# Minibinder design against PTS mannose/fructose/sorbose transporter subunit IIB from Aerococcaceae

Target sequence: MGQINFARVDGRLIHGQVATGWSNSTGINTIYVVDNPTANDDFMKMLYVNLQNNYSFGIKVFTIEEVVQEWNDNEFGNDKVMLLFKDVDHAYETRKAGVPFEVLNVGGSPKTDDNKFVADSVALTEEQFNMLKNLNDEYNIDVFFQTMPSASKKKLSEVTY

Starting binder: MTKEERKAEKKFLRHIAKIVIKALQDMLESGNFDRKRFKNRAKHLIEILELLEEIEEEEKAEQ

Predicted structure:
């Protein structure tokens, strides 16, 4: 029986010391990357999967539809999973489709001309901020901002757009 | 991160960047040019550059 130990949004996806820090603190053995463009690009998908050769955890790469199907088919098998979403949008749609993560760490989202910083390393549009509010309000998901396990933690309730 | 860990991480990120650059180059040379895939691969390259900049900023702060 698989389990979802952690869920994180990080637009930079897998990078060494951040991935290792969170994997150690959450006890996961596999990262499920959820990013539709990457999962639909065989080269980039294999690049990310092959990174597992550098780490003590496995790496799988899914579209939203694929990760939902994987949950529906076997509840992630025997994996102890960190879900790693490219952006807030992927996390929101995955939860709405029924993958039952109960916490969401928002650790990194890049600044653009159309968004603003709401926390360290996290810039969101108003729509994305509302998606996080909906996750909290509708699904009782613990949404918090934290870049590293050693960094300060800020709950969604402490942030206004 | 230690000095040794930063050095290893930068070397790793540059290695990955070279692989992505080669993939972009191959797309242009093949004539089979999927613009969405090209843009996504380019986005990942920019993200690697941003990670390298963060490590370099940490090194300057610690001198």

All structures and binding effects described here are computed predictions, not measurements.

## Trial 1: A23V

Does A23V impair binding relative to the reference, the best design so far and initially the starting binder? Yes, predicted binding is severely impaired. A23, in the binder's first helix, rests against target F43, and the valine variant has no reliable modelled placement. The spot may be too tight for a branched side chain, so alanine stays.

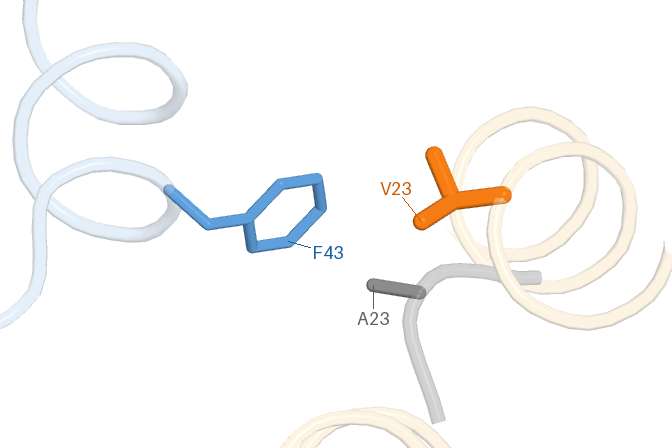
A23V beside target F43, with the old side chain gray, the new one orange and target residues blue. The close-ups each come from a single predicted structure, whose polar contacts are dashed; the text counts only contacts that most of the models share.

## Trial 2: M1G, R37Y and L51G

Is the binder worse than the reference after M1G, R37Y and L51G? No, it is predicted to bind about the same. Binder position 1 loses target Q17, position 37 trades target N40 and D41 for F43, and position 51 goes from lying against target R12 and H15 to grazing R12.

The binder also shifts. Its E9 gains a salt bridge to target R12 and its V20 meets F43, while its N40, R41 and H44 lose contacts with target P37, M44 and T38, respectively. Gains and losses may cancel, and the reference stands.

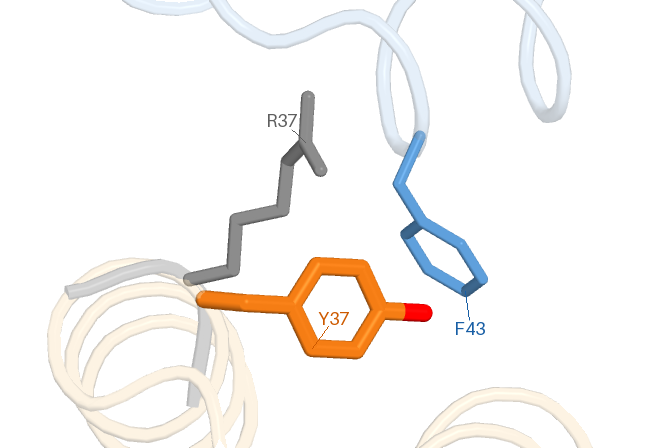
R37Y near target F43, with the old binder laid onto the new pose.

## Trial 3: A23T

Is A23T worth making? Probably not; binding is predicted to fall. The model cannot dock this variant with confidence. Threonine branches close to the backbone, as valine does, which again suggests little room between binder position 23 and target F43.

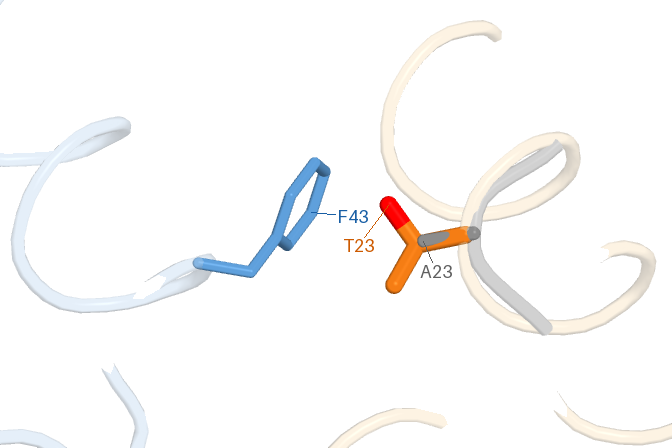
A23T near target F43, with the variant laid onto the reference pose.

## Trial 4: E47F

How does E47F look for binding? Poor, with weaker binding expected. E47, in the binder's second helix, forms a salt bridge with target K86. Phenylalanine cannot supply that charge, a plausible reason for the decline, though the variant's placement is uncertain. Glutamate stays.

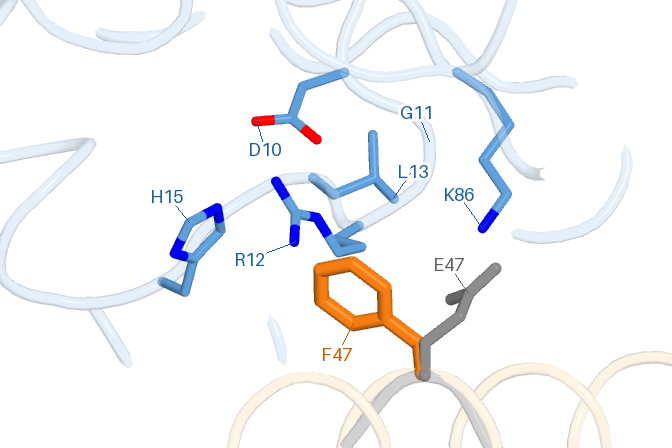
E47F near target R12, H15 and K86, with the variant laid onto the reference pose.

## Trial 5: E9D, I19V and E54K

Would E9D, I19V and E54K together leave binding unaffected? No, predicted binding drops. In the reference, binder E9 hydrogen-bonds to the backbone of target G16, I19 lies against target F43 and L47, and E54 pairs with target R12. The replacements shorten the first two side chains and reverse the charge of the third. No dependable complex emerges, and no one replacement can be blamed.

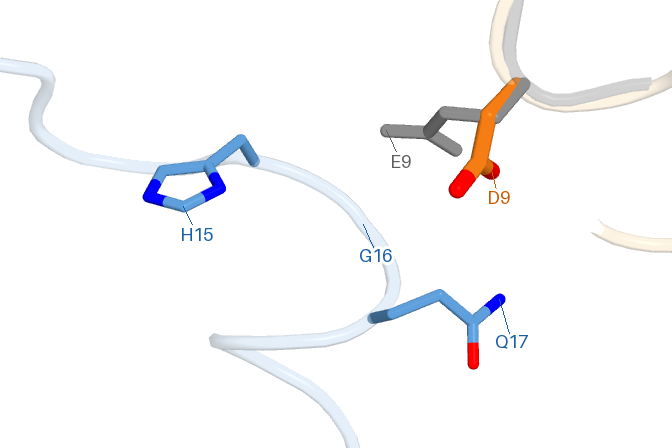
E9D near target H15, G16 and Q17, with the variant laid onto the reference pose.

## Trial 6: N40L

Does the claim that N40L beats the reference hold up? No, the variant is predicted to bind worse. Binder N40, in the second helix, touches target P37. Leucine might seem a good partner for a proline ring, but the variant finds no convincing position on the target. The contacts do not explain why, and N40 stays.

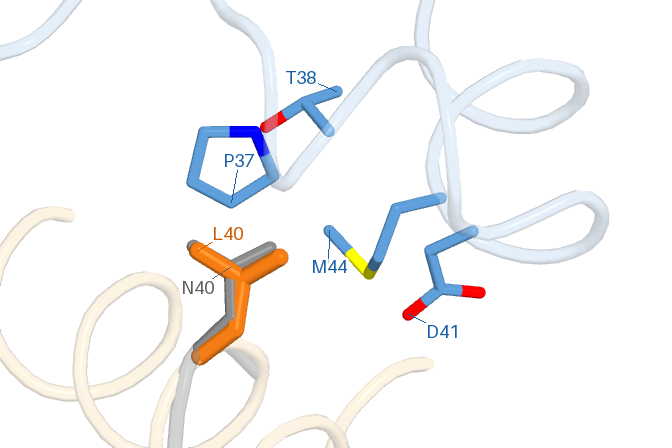
N40L near target P37, T38, D41 and M44, with the variant laid onto the reference pose.

## Trial 7: E9Q, I19V and A23R

Do E9Q, I19V and A23R impair binding? Yes, the predicted loss is large, and the binding geometry becomes uncertain. The replacements remove the charge beside target G16, trim the side chain against target F43 and L47, and put a long, charged residue beside F43. The earlier position 23 variants make A23R a suspect, but this trial does not isolate it.

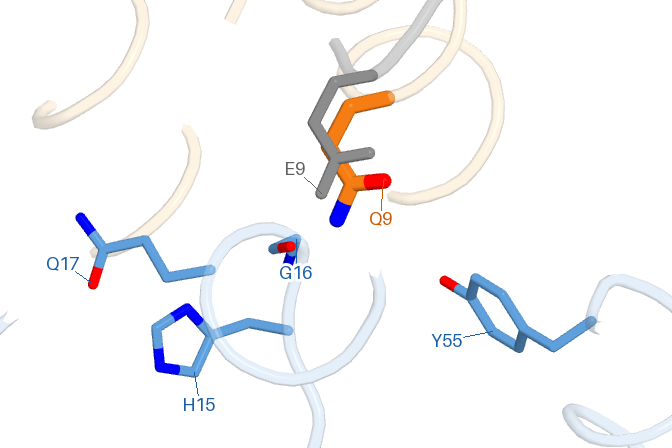
E9Q near target H15, G16, Q17 and Y55.

## Trial 8: V20I

Is the binder worse than the reference after V20I? No, it is predicted to bind better. V20, in the binder's first helix, only just reaches target M44 and L47, whereas isoleucine settles against both. Its extra carbon probably fills a gap over this hydrophobic patch. The V20I design becomes the reference.

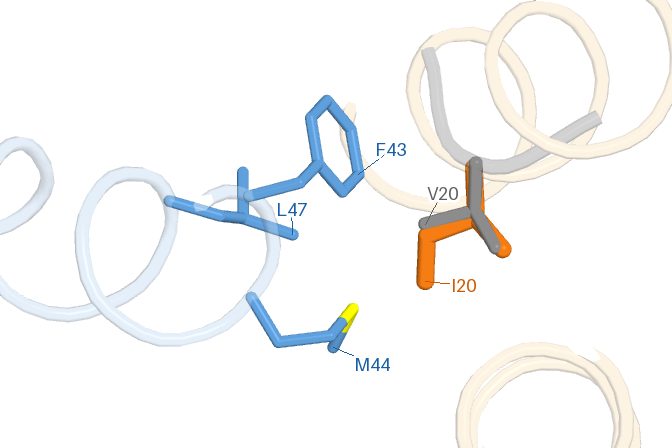
V20I beside target F43, M44 and L47.

## Trial 9: E5P

Is E5P worth making? Probably not; the prediction is for weaker binding. Neither residue at binder position 5 keeps a consistent hold on the target, so contacts do not explain the result. Proline may disturb the start of the first helix, or glutamate itself may matter indirectly. E5 stays.

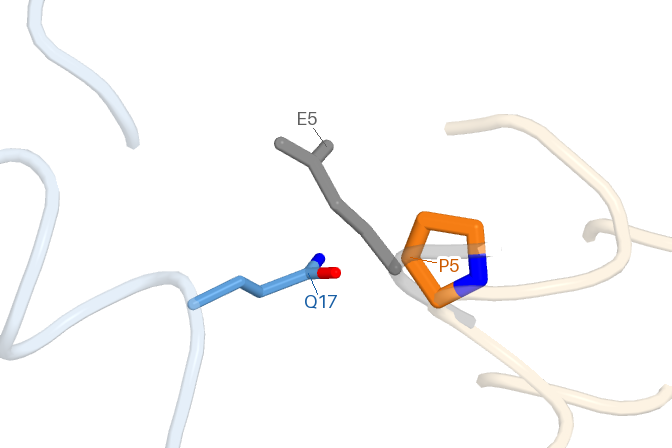
E5P with target Q17 nearby.

## Trial 10: R37V

How does R37V look for binding? Unremarkable, with predicted binding about unchanged. R37, in the binder's second helix, hydrogen-bonds to the backbone of target N40 and leans on target D41. Valine merely brushes D41, so the arginine's contacts appear dispensable. With no gain, the reference keeps R37.

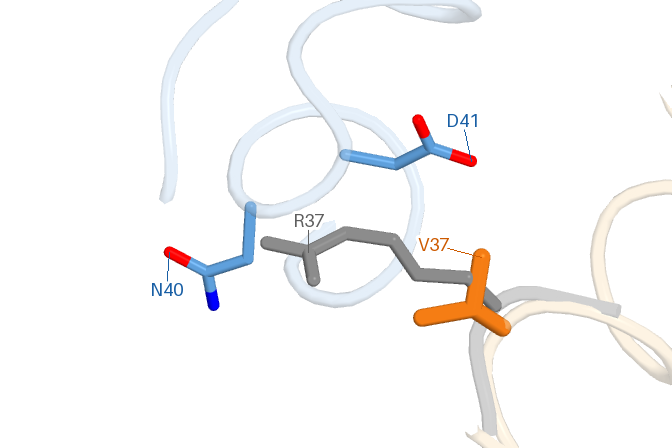
R37V near target N40 and D41.

## Trial 11: E5M

Would E5M leave binding unaffected? No, predicted binding drops sharply. Binder E5 has no lasting target contact, yet the methionine variant cannot be placed reliably. Methionine suits helices, so helix disruption is a poor explanation for both position 5 results. Both replacements remove a negative charge, which may matter, but the contacts leave the cause open.

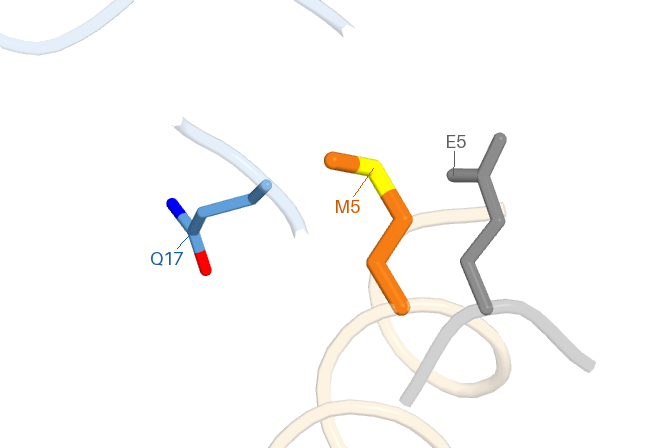
E5M with target Q17 nearby.

## Trial 12: N40A

Does the claim that N40A beats the reference hold up? No, predicted binding is far worse. Alanine shortens the binder side chain next to target P37, and the modelled complex becomes uncertain. Lost bulk alone is an incomplete explanation, since the larger leucine also fares poorly as a lone replacement. Asparagine's shape or polarity may suit these surroundings, and it stays.

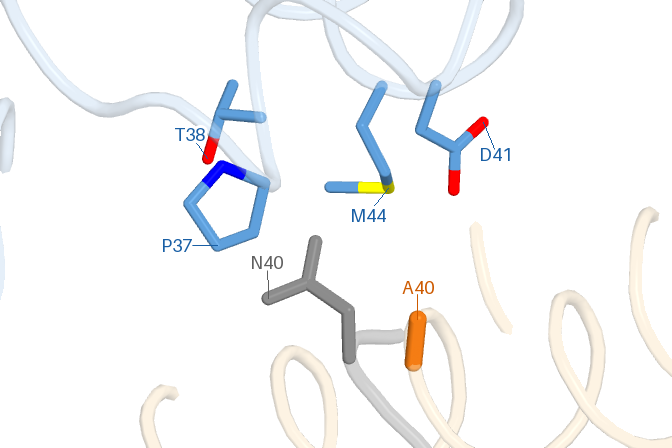
N40A near target P37, T38, D41 and M44.

## Trial 13: F12I

Does F12I impair binding? No, it improves predicted binding. F12, in the binder's first helix, sits against target L51, while isoleucine meets target N54 instead. The smaller, still hydrophobic side chain may fit this part of the surface more comfortably than an aromatic ring. F12I joins V20I in the reference.

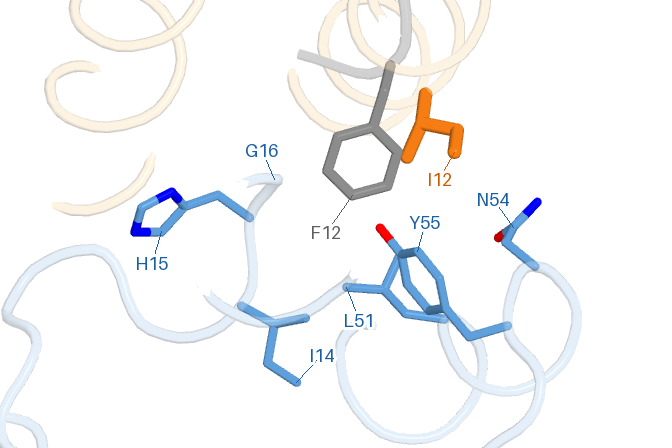
F12I among target residues including L51, N54 and Y55.

## Trial 14: E9D, R41Q and E47D

Is the binder worse than the reference after E9D, R41Q and E47D? Yes, it is predicted to bind far worse. Binder R41 forms a salt bridge with target D41 and lies along target F43 and M44; glutamine is uncharged and shorter. The aspartates shorten the binder side chains that reach target G16 and K86. No trustworthy docking results, and the three effects cannot be separated.

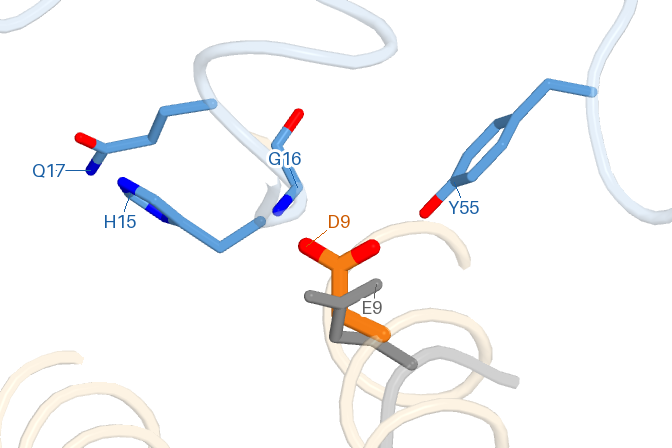
E9D near target H15, G16, Q17 and Y55.

## Trial 15: E50K

Is E50K worth making? Probably not; binding is predicted to fall steeply. In the reference, E50 of the binder's second helix forms a salt bridge with target R12, whereas lysine makes no stable contact. Replacing an attraction with a positive charge near the arginine probably accounts for the loss. E50 stays.

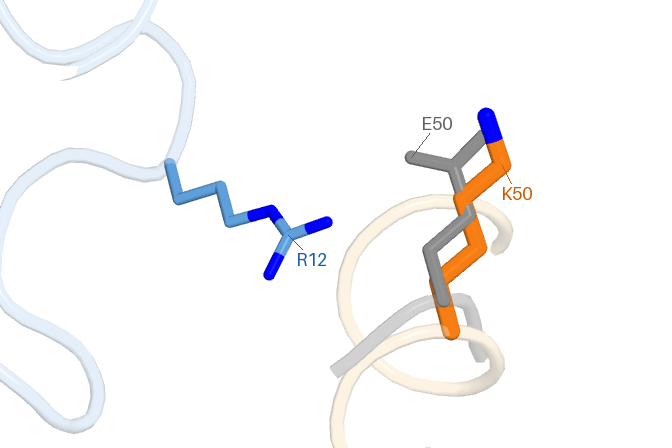
E50K near target R12.

## Trial 16: E54D

How does E54D look for binding? Neutral, with little change expected. Both glutamate and aspartate at binder position 54 form a salt bridge with target R12, suggesting that charge matters more here than exact length. The reference keeps E54.

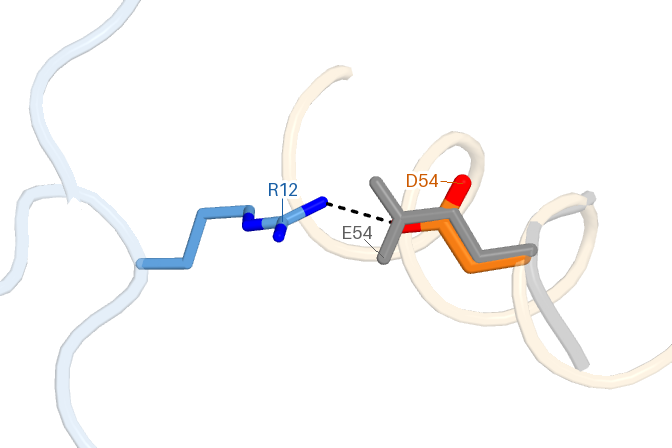
E54D beside target R12.

## Trial 17: N40L, R41Y and L51N

Would N40L, R41Y and L51N together leave binding unaffected? No, predicted binding rises, and all three enter the reference. In the binder's second helix, N40 only skims target P37 and T38, while L40 rests against P37 and D41. Y41 exchanges arginine's salt bridge to target D41 for a hydrogen bond and close contact, and still covers F43 and M44. N51 keeps leucine's contacts with target R12 and H15 and adds a hydrogen bond to R12.

Elsewhere, binder E9 gains a hydrogen bond to target Y55, and binder E54 gains one to target Q17. Binder E50 swaps its salt bridge with R12 for a backbone hydrogen bond. The gain belongs to the combination: N40L alone lowers predicted binding in trial 6, so its value seems to depend on the surrounding sequence.

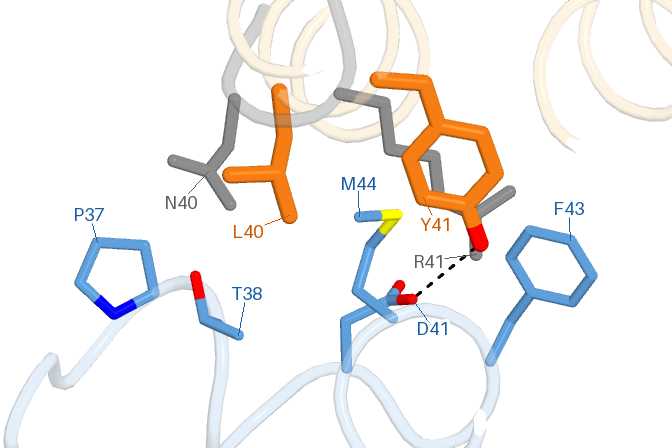
R41Y and N40L beside target P37, T38, D41, F43 and M44.

## Trial 18: I16L, I19D and E47D

Does the claim that I16L, I19D and E47D together beat the reference hold up? No, predicted binding is about equal. Binder L16 touches target L47 and L51 just as isoleucine does. Binder D19 keeps target L47 but loses F43, and binder D47 preserves the salt bridge to target K86 while also touching R12. Small effects may offset one another, and none of the three is adopted.

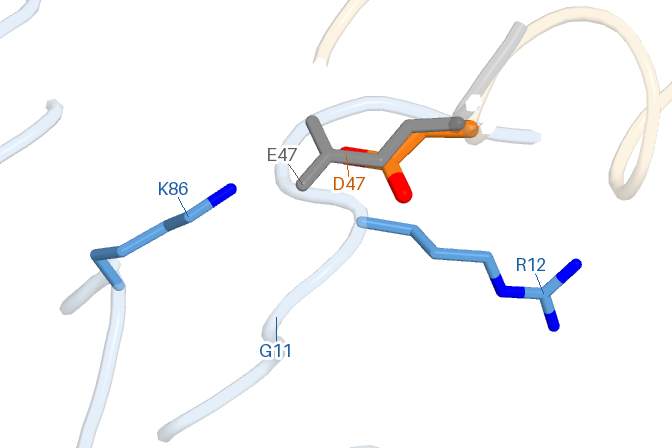
E47D near target G11, R12 and K86.

## Trial 19: E29K

Does E29K impair binding? No, predicted binding is left intact. Position 29, in the binder's first helix, makes no persistent target contact with either side chain, which probably explains why reversing its charge matters so little. The reference is unchanged.

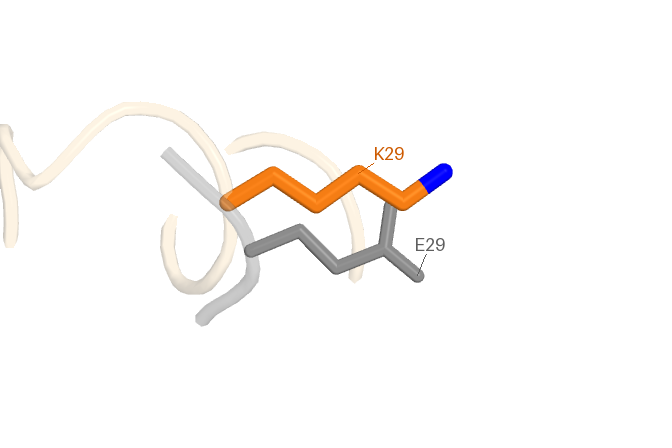
E29K, with no target residue close enough to be drawn.

## The final design

The best design comes from trial 17 and carries F12I, V20I, N40L, R41Y and L51N. It is predicted to bind far better than the starting binder, and its interface is modelled with confidence.

Final sequence: MTKEERKAEKKILRHIAKIIIKALQDMLESGNFDRKRFKLYAKHLIEILENLEEIEEEEKAEQ

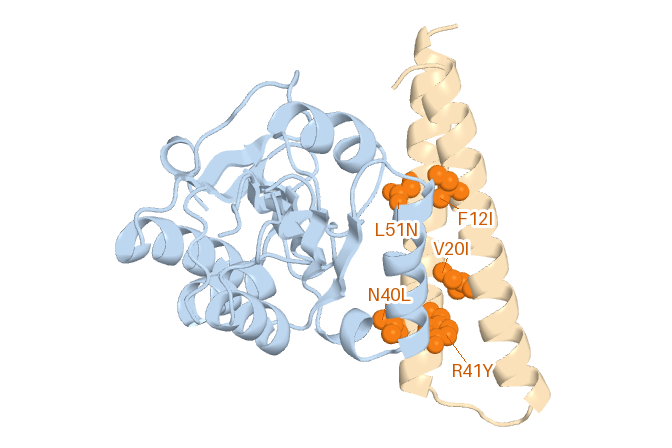
The final complex, with the target pale blue, the binder pale orange and side chains that differ from the start as orange spheres.

## What this target wants from a binder

The predictions favor closely fitted hydrophobic side chains on the binder's first helix: I16, I19 and I20 over the patch formed by target F43, L47 and L51, and I12 against target N54 and Y55. Binder position 23 does best as a small alanine beside F43.

On the second helix, they favor L40 and Y41 over the target's P37 to M44 region, with N51 hydrogen-bonding to target R12, although these three are supported only as a set. Binder H44 hydrogen-bonds to target T38 and Y48 but is never replaced. Acidic residues suit binder position 47, facing target K86, and positions 50 and 54, facing target R12. Binder positions 29 and 37 appear more forgiving.

The predictions argue against branched residues at binder position 23, phenylalanine at 47, lysine at 50, and alanine or leucine as a lone replacement at 40. They also favor keeping binder E5, even though it makes no lasting contact with the target.